# Editing a nanobody against thermostable hemolysin

The target was thermostable hemolysin from Alteromonadales, possibly a single domain of it.

Target sequence: MQLLTSSGTIYTVGKGSEEYKSLAKLVSESYLSIHKAHIEPTPDEFVAMQVSNFSKEDFAGAYGVTYPKFGSLFSEKYIDHSIEMIASEFAGTEIVRSQICEIGSFSSFGYKTAAYKLLETLPQILWSKGMKFTLVTLTPVVEKIINKLGYIYHPIGVADISKLPMEQRHKWGSYYDHRPTVFLVDILASAQSTLPLQFGRFNIDVIKINEPVSQKLLSAA

Starting nanobody, numbered sequentially along the chain: QVQLVESGGGLVQAGGSLRLSCTASGRDFRIIAVAWFRQAPGKEREFLATVFFARGTPYYMDSVKGRFTISRDKGKNTVYLQMDSLKPEDTAVYYCTANLRGERYRMYWGQGTQVTVSS

Here is the predicted structure of the unmutated complex.
């Protein structure tokens, strides 16, 4: 994996950073613009692409990653069965809950190429974090992209607005009008498909922005 | 060359039944999972049910639970969707999709089969 120096760099961005706050705001703005939705994303971390190499504030797109610890993942409310049981059926071997994350808050912030680069590199990034499967809820537009990229995925549910508390349904604007489908993605199988697409096109440099903010400030001062 | 072909669609009166089939043909592949979707005129595609091939475990959306049954026949590389108690709102083109593992591991789609439920 080589450093990408000309069109952008991919970052993992933890909750303790100012970049996380900026990304959460950008995602909220994107959902308002596209879906008229008033949501506040709270993933455990973002994976983001920067526009050019000039400024960390100029992100071109991102997605959020949520790891299961004590509670259910957001999209599990749409699924009647254990996600680790479904993943185990898909894999043909036992998959435990700690190997299943959720991807949400996908947004390109108006940069079409960022969407492709983020999705093309997503399986490799999640594999490097020890994940075997990811739960995703996709509109048809994003689903067509991952299909084109050669992801290995399978539908397991539909995002049904009636599964949300009544008072929260208005926050989602038109998002559910597209009838998003809940998919389970095989991360390794998808990485095996997407890695050849990256060859010769760009280098992935995954820069971690989750060191304590105080550490970063001390370095700058 | 792997292909998915749906069959069994047609015209049926409300309350009636139809059995759809989705058959994978080709060489040197294994079916991992098959799902059914439908698309009514002017609407987005809707996921209905899935079955995983190893154990035949089925999963259903609430809209069809109790009325539709998904099953598979490993020997024939075929998945069935038995549709009972059909309603006019079940009118749609029905598609199967499958994850097939062979020379390539890919998600494949069938061409669709029309189901029309008359009132």
């Amino acid at each position: 994996m080589q450093l990408l120096t000309s069109s952008g760099t991919i970052y993992t961005v933890g909750k303790g950073s100012e970049e996380y706050k900026s990304l959460a705001k950008l995602v909220s703005e994107s959902y308002l613009s596209i879906h008229k939705a008033h949501i506040e994303p709270t993933p455990d971390e973002f994976v983001a692409m920067q526009v050019s190499n000039f400024s960390k504030e100029d992100f071109a797109g991102a997605y959020g990653v949520t790891y299961p610890k004590f509670g259910s993942l957001f999209s599990e409310k749409y699924i009647d069965h254990s996600i680790e049981m479904i993943a185990s059926e898909f894999a043909g071997t036992e998959i435990v809950r700690s190997q299943i994350c959720e991807i949400g808050s996908f947004s390109s912030f108006g940069y079409k190429t960022a969407a492709y680069k983020l999705l093309e590199t997503l399986p490799q990034i999640l594999w490097s974090k020890g994940m075997k499967f990811t739960l995703v809820t996709l509109t048809p537009v994003v689903e067509k992209i991952i299909n084109k990229l050669g992801y290995i995925y399978h539908p397991i549910g539909v995002a049904d607005i009636s599964k949300l508390p009544m008072e929260q349904r208005h926050k989602w604007g038109s998002y559910y009008d597209h009838r998003p489908t809940v998919f389970l993605v095989d991360i390794l199988a998808s990485a095996q498909s997407t890695l050849p697409l990256q060859f010769g096109r760009f280098n992935i440099d995954v820069i971690k922005i989750n060191e304590p903010v105080s550490q970063k400030l001390l370095s700058a001062a | 060359q792997v292909q998915l072909v749906e069959s069994g669609g047609g015209l049926v009166q409300a309350g009636g039944s139809l059995r759809l089939s989705c058959t994978a043909s080709g060489r040197d592949f294994r079916i991992i999972a098959v799902a059914w979707f439908r698309q009514a005129p002017g609407k987005e595609r809707e996921f209905l049910a899935t079955v995983f091939f190893a154990r035949g475990t089925p999963y259903y959306m609430d809209s069809v639970k109790g009325r539709f049954t998904i099953s598979r026949d490993k020997g024939k590389n075929t998945v069935y969707l038995q549709m009972d108690s059909l309603k006019p709102e079940d009118t749609a083109v029905y598609y199967c999709t499958a994850n097939l593992r062979g020379e390539r591991y890919r998600m494949y789609w069938g061409q669709g089969t029309q189901v029309t439920v008359s009132s």

All structures and binding outcomes here are computed predictions, with no experimental measurements behind them.

## Mutant 1: A35I+F52G

A35I+F52G was evaluated for its effect on binding, and the prediction was strongly unfavorable. In the starting parent sequence, A35 in CDR1 had rested on target P155, and F52 in CDR2 against target I86, E89, F90 and H154. The mutant could not be placed reliably, so the lost ring and possible crowding at 35 both remained suspects.

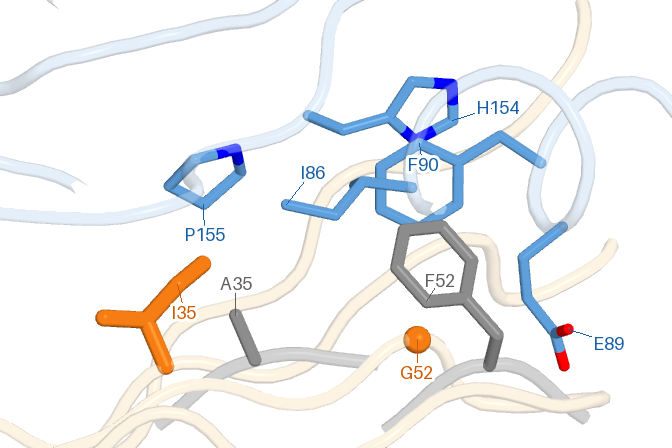
F52G and A35I near target I86, F90, H154 and P155, with old side chains gray, new ones orange and target residues blue. Dashes in these pictures mark polar contacts in a single prediction; only those that persist from model to model count as bonds in the text.

## Mutant 2: N99Y+Y105N

Summary for N99Y+Y105N: a large predicted setback. In CDR3, N99 had hydrogen-bonded to target H154 and the Y153 backbone, while Y105 lay against target I152 and A189. The binder shifted, and both new residues bonded to target D186 instead. Tyrosine may have been too large to sit against the target strand as N99 had.

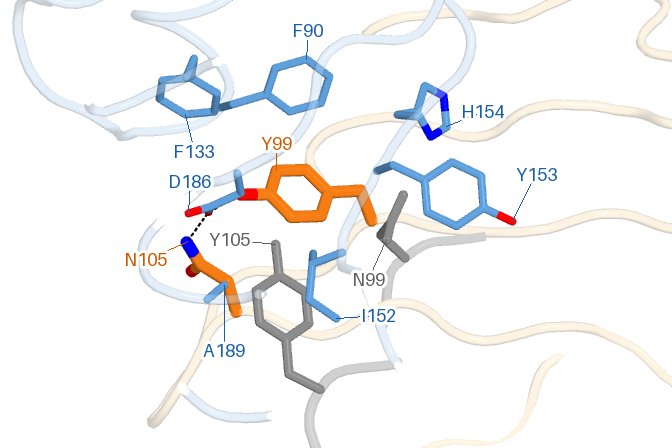
N99Y and Y105N with target F90, I152, Y153, H154, D186 and A189.

## Mutant 3: P58A+Y105G

The P58A+Y105G variant was predicted to bind more strongly and became the parent sequence. Position 58 in CDR2 had no steady target contact before or after. G105 gave up the tyrosine's packing and only grazed target I152, while binder M107 gained contact with target P155. These contacts did not readily explain the improvement; altered loop flexibility was one possibility.

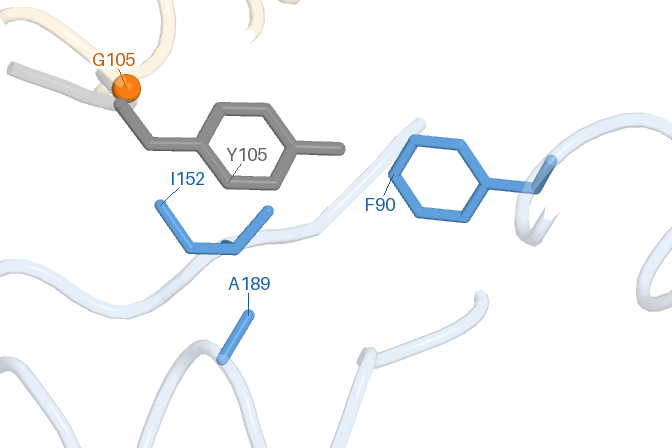
Y105G with target F90, I152 and A189.

## Mutant 4: T50I+Y59T

Checked T50I+Y59T in silico; it looked like a major downgrade. In CDR2, T50 had hydrogen-bonded to target H154, and Y59 had covered target H81 and I86. No dependable binding mode emerged. Isoleucine lacks a hydroxyl and threonine lacks tyrosine's reach, so either edit could have contributed.

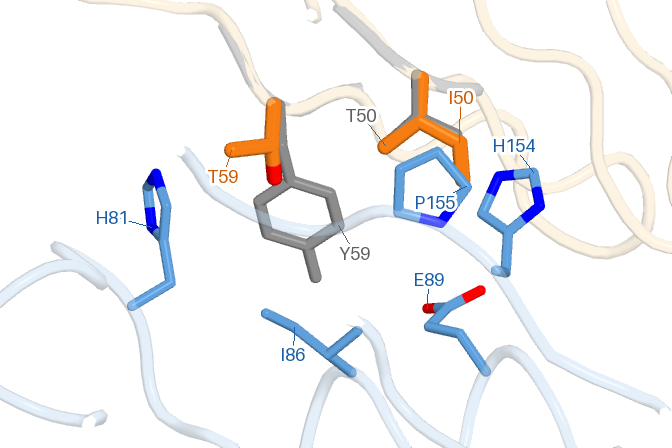
Y59T and T50I laid onto the earlier design's pose, near target H81, I86, H154 and P155.

## Mutant 5: F52Y+N99I

F52Y+N99I was evaluated, and the computed call was strongly unfavorable. The complex was too uncertain for new contacts to be read. Isoleucine could not reproduce the side-chain hydrogen bonding of N99, and tyrosine added a hydroxyl where F52 had met the hydrophobic target residues I86 and F90.

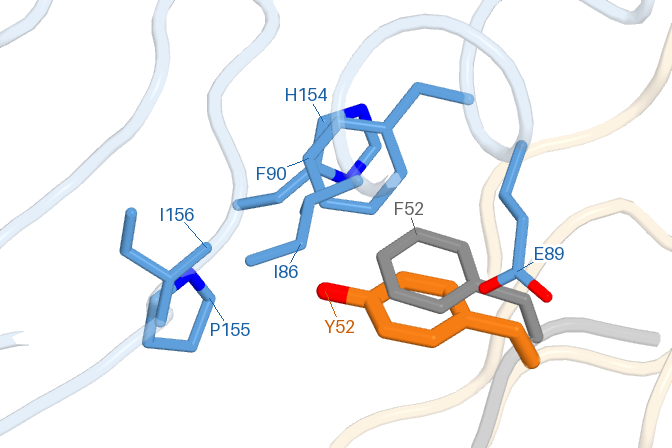
F52Y with target I86, E89, F90 and H154.

## Mutant 6: A33S+F52Y

Summary for A33S+F52Y: a large setback in predicted binding. S33 in CDR1 replaced alanine's packing against target H154 with a hydrogen bond, while binder T50 lost its bond to that histidine. Y52 retained target F90 but lost I86, E89 and H154, and binder T57 no longer bonded to target E89. The added hydroxyls may have disturbed a closely fitted patch.

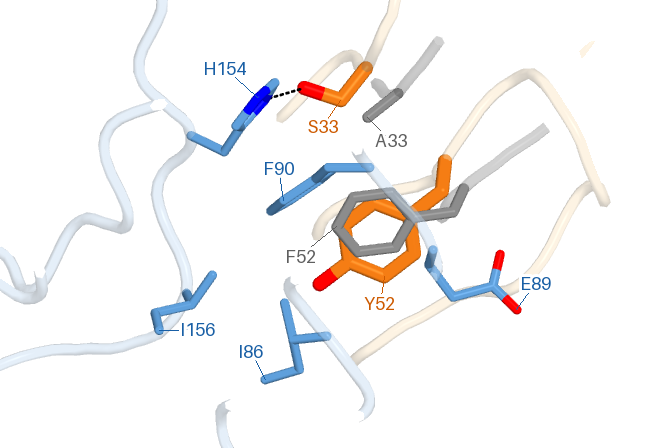
F52Y and A33S with target I86, E89, F90 and H154.

## Mutant 7: T50I+M107F

The T50I+M107F variant was expected to bind much less strongly. I50 exchanged the bond to target H154 for contact with target F90. F107 in CDR3 kept methionine's target partners, Y153 and P155, and reached F183. However, the binder moved, and its framework E46 lost a salt bridge to target R179. Both mutants containing T50I fared badly, implicating that edit without isolating it.

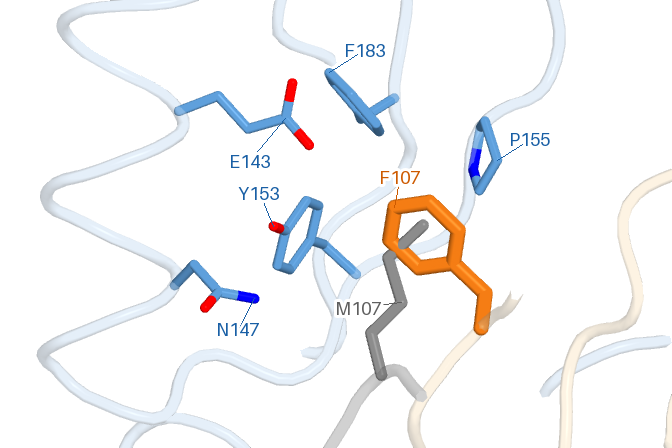
M107F with target Y153, P155 and F183.

## Mutant 8: I32W+T50P

Checked I32W+T50P computationally; it looked like a wash and was not kept. W32 in CDR1 maintained contact with target F90 and added a hydrogen bond to its backbone. P50 lost threonine's bond to target H154, but the backbone of binder V34 formed one. The gains may have offset the loss.

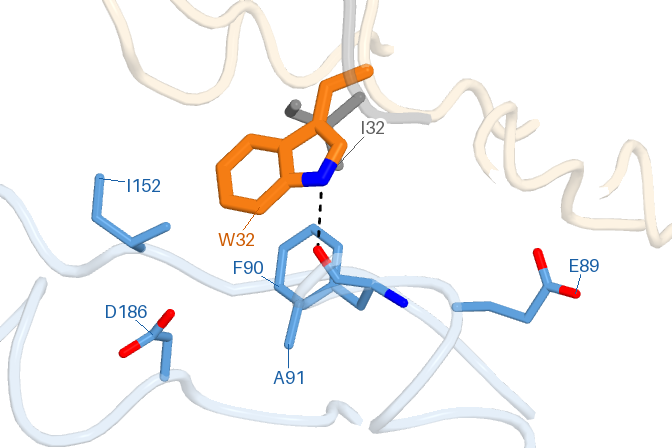
I32W with target E89, F90 and A91.

## Mutant 9: A58T+N99D

A58T+N99D was assessed for binding, and the prediction was strongly unfavorable. T58 only brushed target H81. D99 still bonded to target H154 but lost asparagine's contacts with target F90 and the Y153 backbone, and the pose changed. Charged aspartate cannot donate a side-chain hydrogen bond, which may explain the lost backbone link.

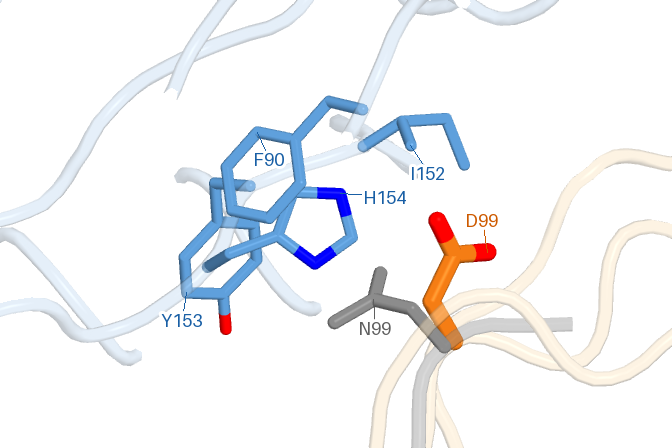
N99D with target F90, I152, Y153 and H154.

## Mutant 10: A35I+G105S

Summary for A35I+G105S: a large modelled setback. S105, like glycine, scarcely reached target I152. I35 kept target P155 and extended to H154, while binder A33 lost that histidine and framework F47 lost target V158. As with mutant 1, limited room at 35 was a plausible cause.

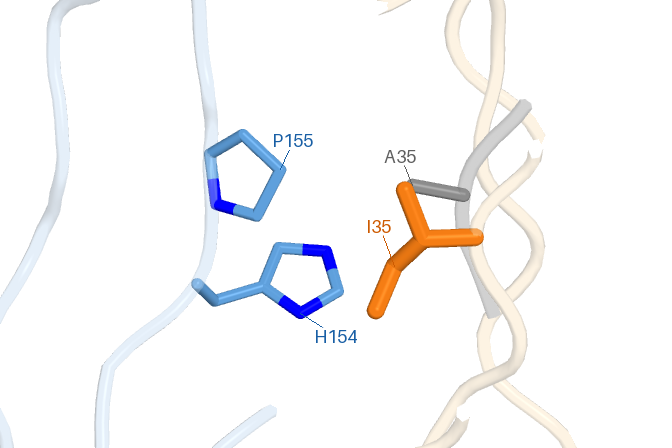
A35I with target H154 and P155.

## Mutant 11: Y59H+R106I

The Y59H+R106I variant was predicted to bind less strongly. H59 preserved contact with target H81 and I86 and added a hydrogen bond to H81. Position 106 in CDR3 stayed marginal. The cost may have arisen in the binder's framework, where M61 left target G157 and V158, and D62 approached the like-charged target D160.

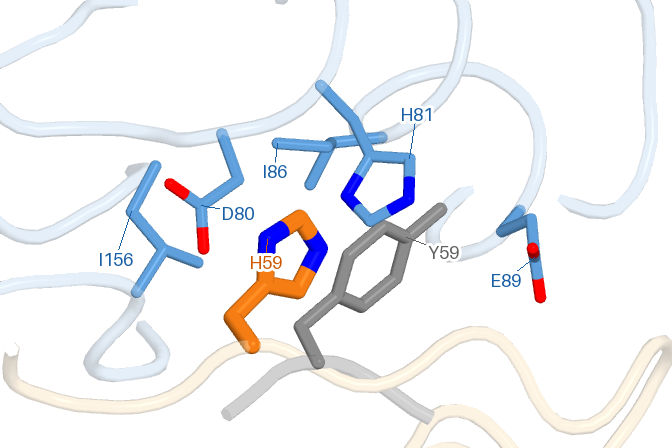
Y59H with target D80, H81 and I86.

## Mutant 12: F52R+G105F

Checked F52R+G105F in silico; it looked like a severe downgrade. R52 formed a salt bridge with target E89 but surrendered the ring's packing. F105 reached target F90 and D186, which glycine had not. The binder shifted, and its T57 lost the bond to target E89. A charge pair seemed a poor substitute for hydrophobic contact, although bulk at 105 may also have mattered.

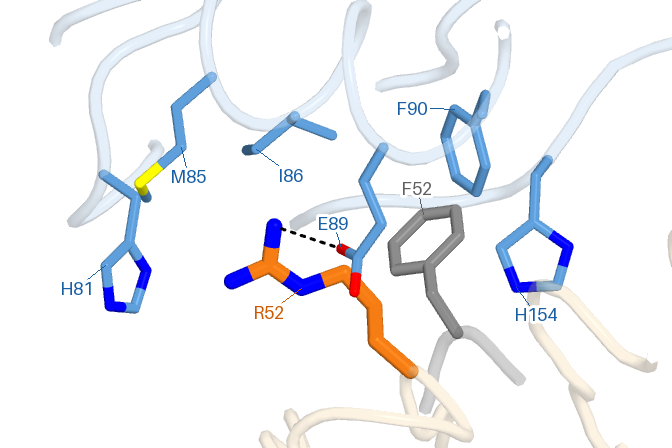
F52R with target I86, E89, F90 and H154.

## Mutant 13: A35S+M107V

A35S+M107V was evaluated, and the computed call was strongly unfavorable. Both original residues had touched target P155, with M107 also against target Y153. Without a trustworthy complex, the explanation stayed tentative: serine brought polarity to a nonpolar contact, and valine may have been too short.

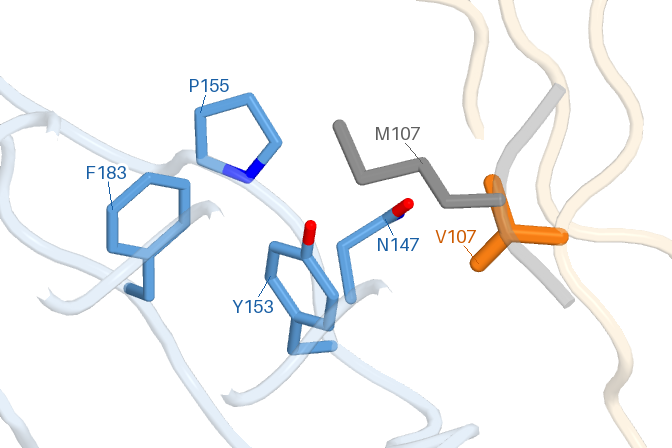
M107V with target N147, Y153, P155 and F183.

## Mutant 14: V34A+N99S

Summary for V34A+N99S: a predicted improvement, carried forward as the parent sequence. In CDR1, V34 had only skimmed target H154, whereas the A34 backbone hydrogen-bonded to it. S99 lost target F90 but kept the bonds to target H154 and the Y153 backbone, and nestled against the histidine. Binder T50 and R101 gained bonds to the backbones of target P155 and F90, respectively, although binder A35 and M107 lost their P155 packing. Smaller side chains may have let the binder settle closer to the strand; neither edit was tested alone.

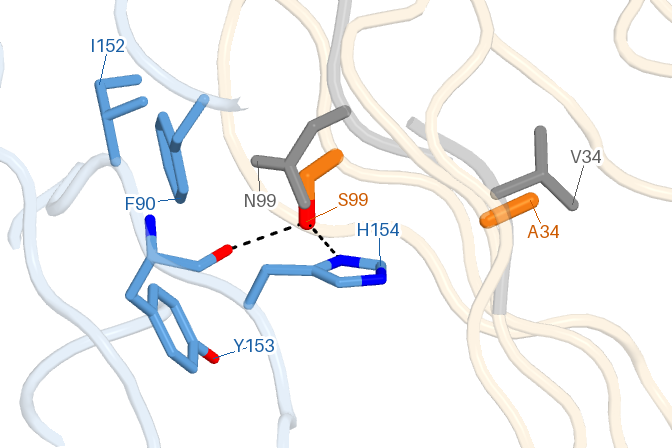
N99S and V34A with target F90, I152, Y153 and H154.

## Mutant 15: A34H+Y59V

The A34H+Y59V variant was expected to bind about as strongly as the parent sequence, which was retained. H34 kept the bond to target H154, consistent with an interaction made through the backbone. V59 held target H81 but lost I86. A new bond from the binder R55 backbone to target E89 may have helped compensate.

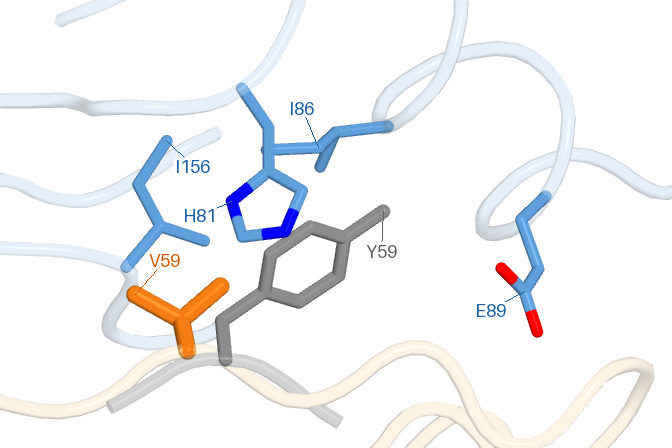
Y59V with target H81, I86, E89 and I156.

## The final design

The best design carried V34A+P58A+N99S+Y105G. It was predicted to bind far better than the starting nanobody, with a confidently modelled interface.

Final sequence: QVQLVESGGGLVQAGGSLRLSCTASGRDFRIIAAAWFRQAPGKEREFLATVFFARGTAYYMDSVKGRFTISRDKGKNTVYLQMDSLKPEDTAVYYCTASLRGERGRMYWGQGTQVTVSS

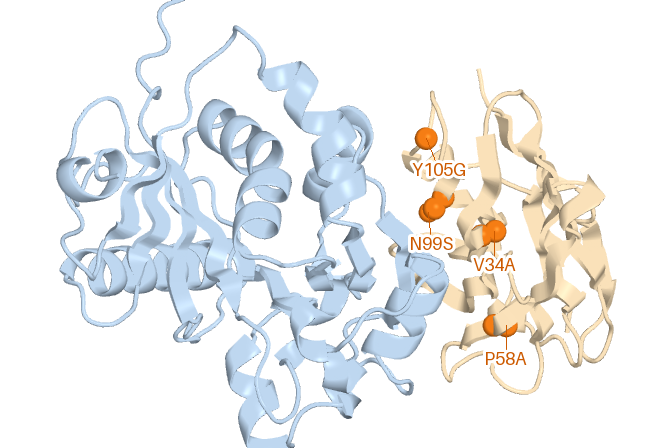
The whole final complex, with the target pale blue, the binder pale orange and side chains that differ from the start as orange spheres.

## What this target wants from a binder

The predictions favored a close, hydrogen-bonded fit along target Y153, H154 and P155, supplied by binder S99, T50 and the backbone at 34. A small hydrogen-bond donor suited position 99, and alanine suited 33 and 35.

Hydrophobic packing surrounded this center: binder F52 met target I86 and F90, I32 met target F90, and the long M107 met target Y153 and F183. Framework F37, F47 and M61 covered target P155 through V158. Binder E46, R55, D62 and R101 formed salt bridges with target R179, E89, K163 and D186, respectively. The binder needed no aromatic residue at 105.

Because edits came in pairs, single-position lessons remain inferences. The predictions favored avoiding bulky or acidic residues at 99, isoleucine at 35 or 50, and glycine, tyrosine or arginine in place of F52. A new contact was seldom an advantage when it displaced the existing fit.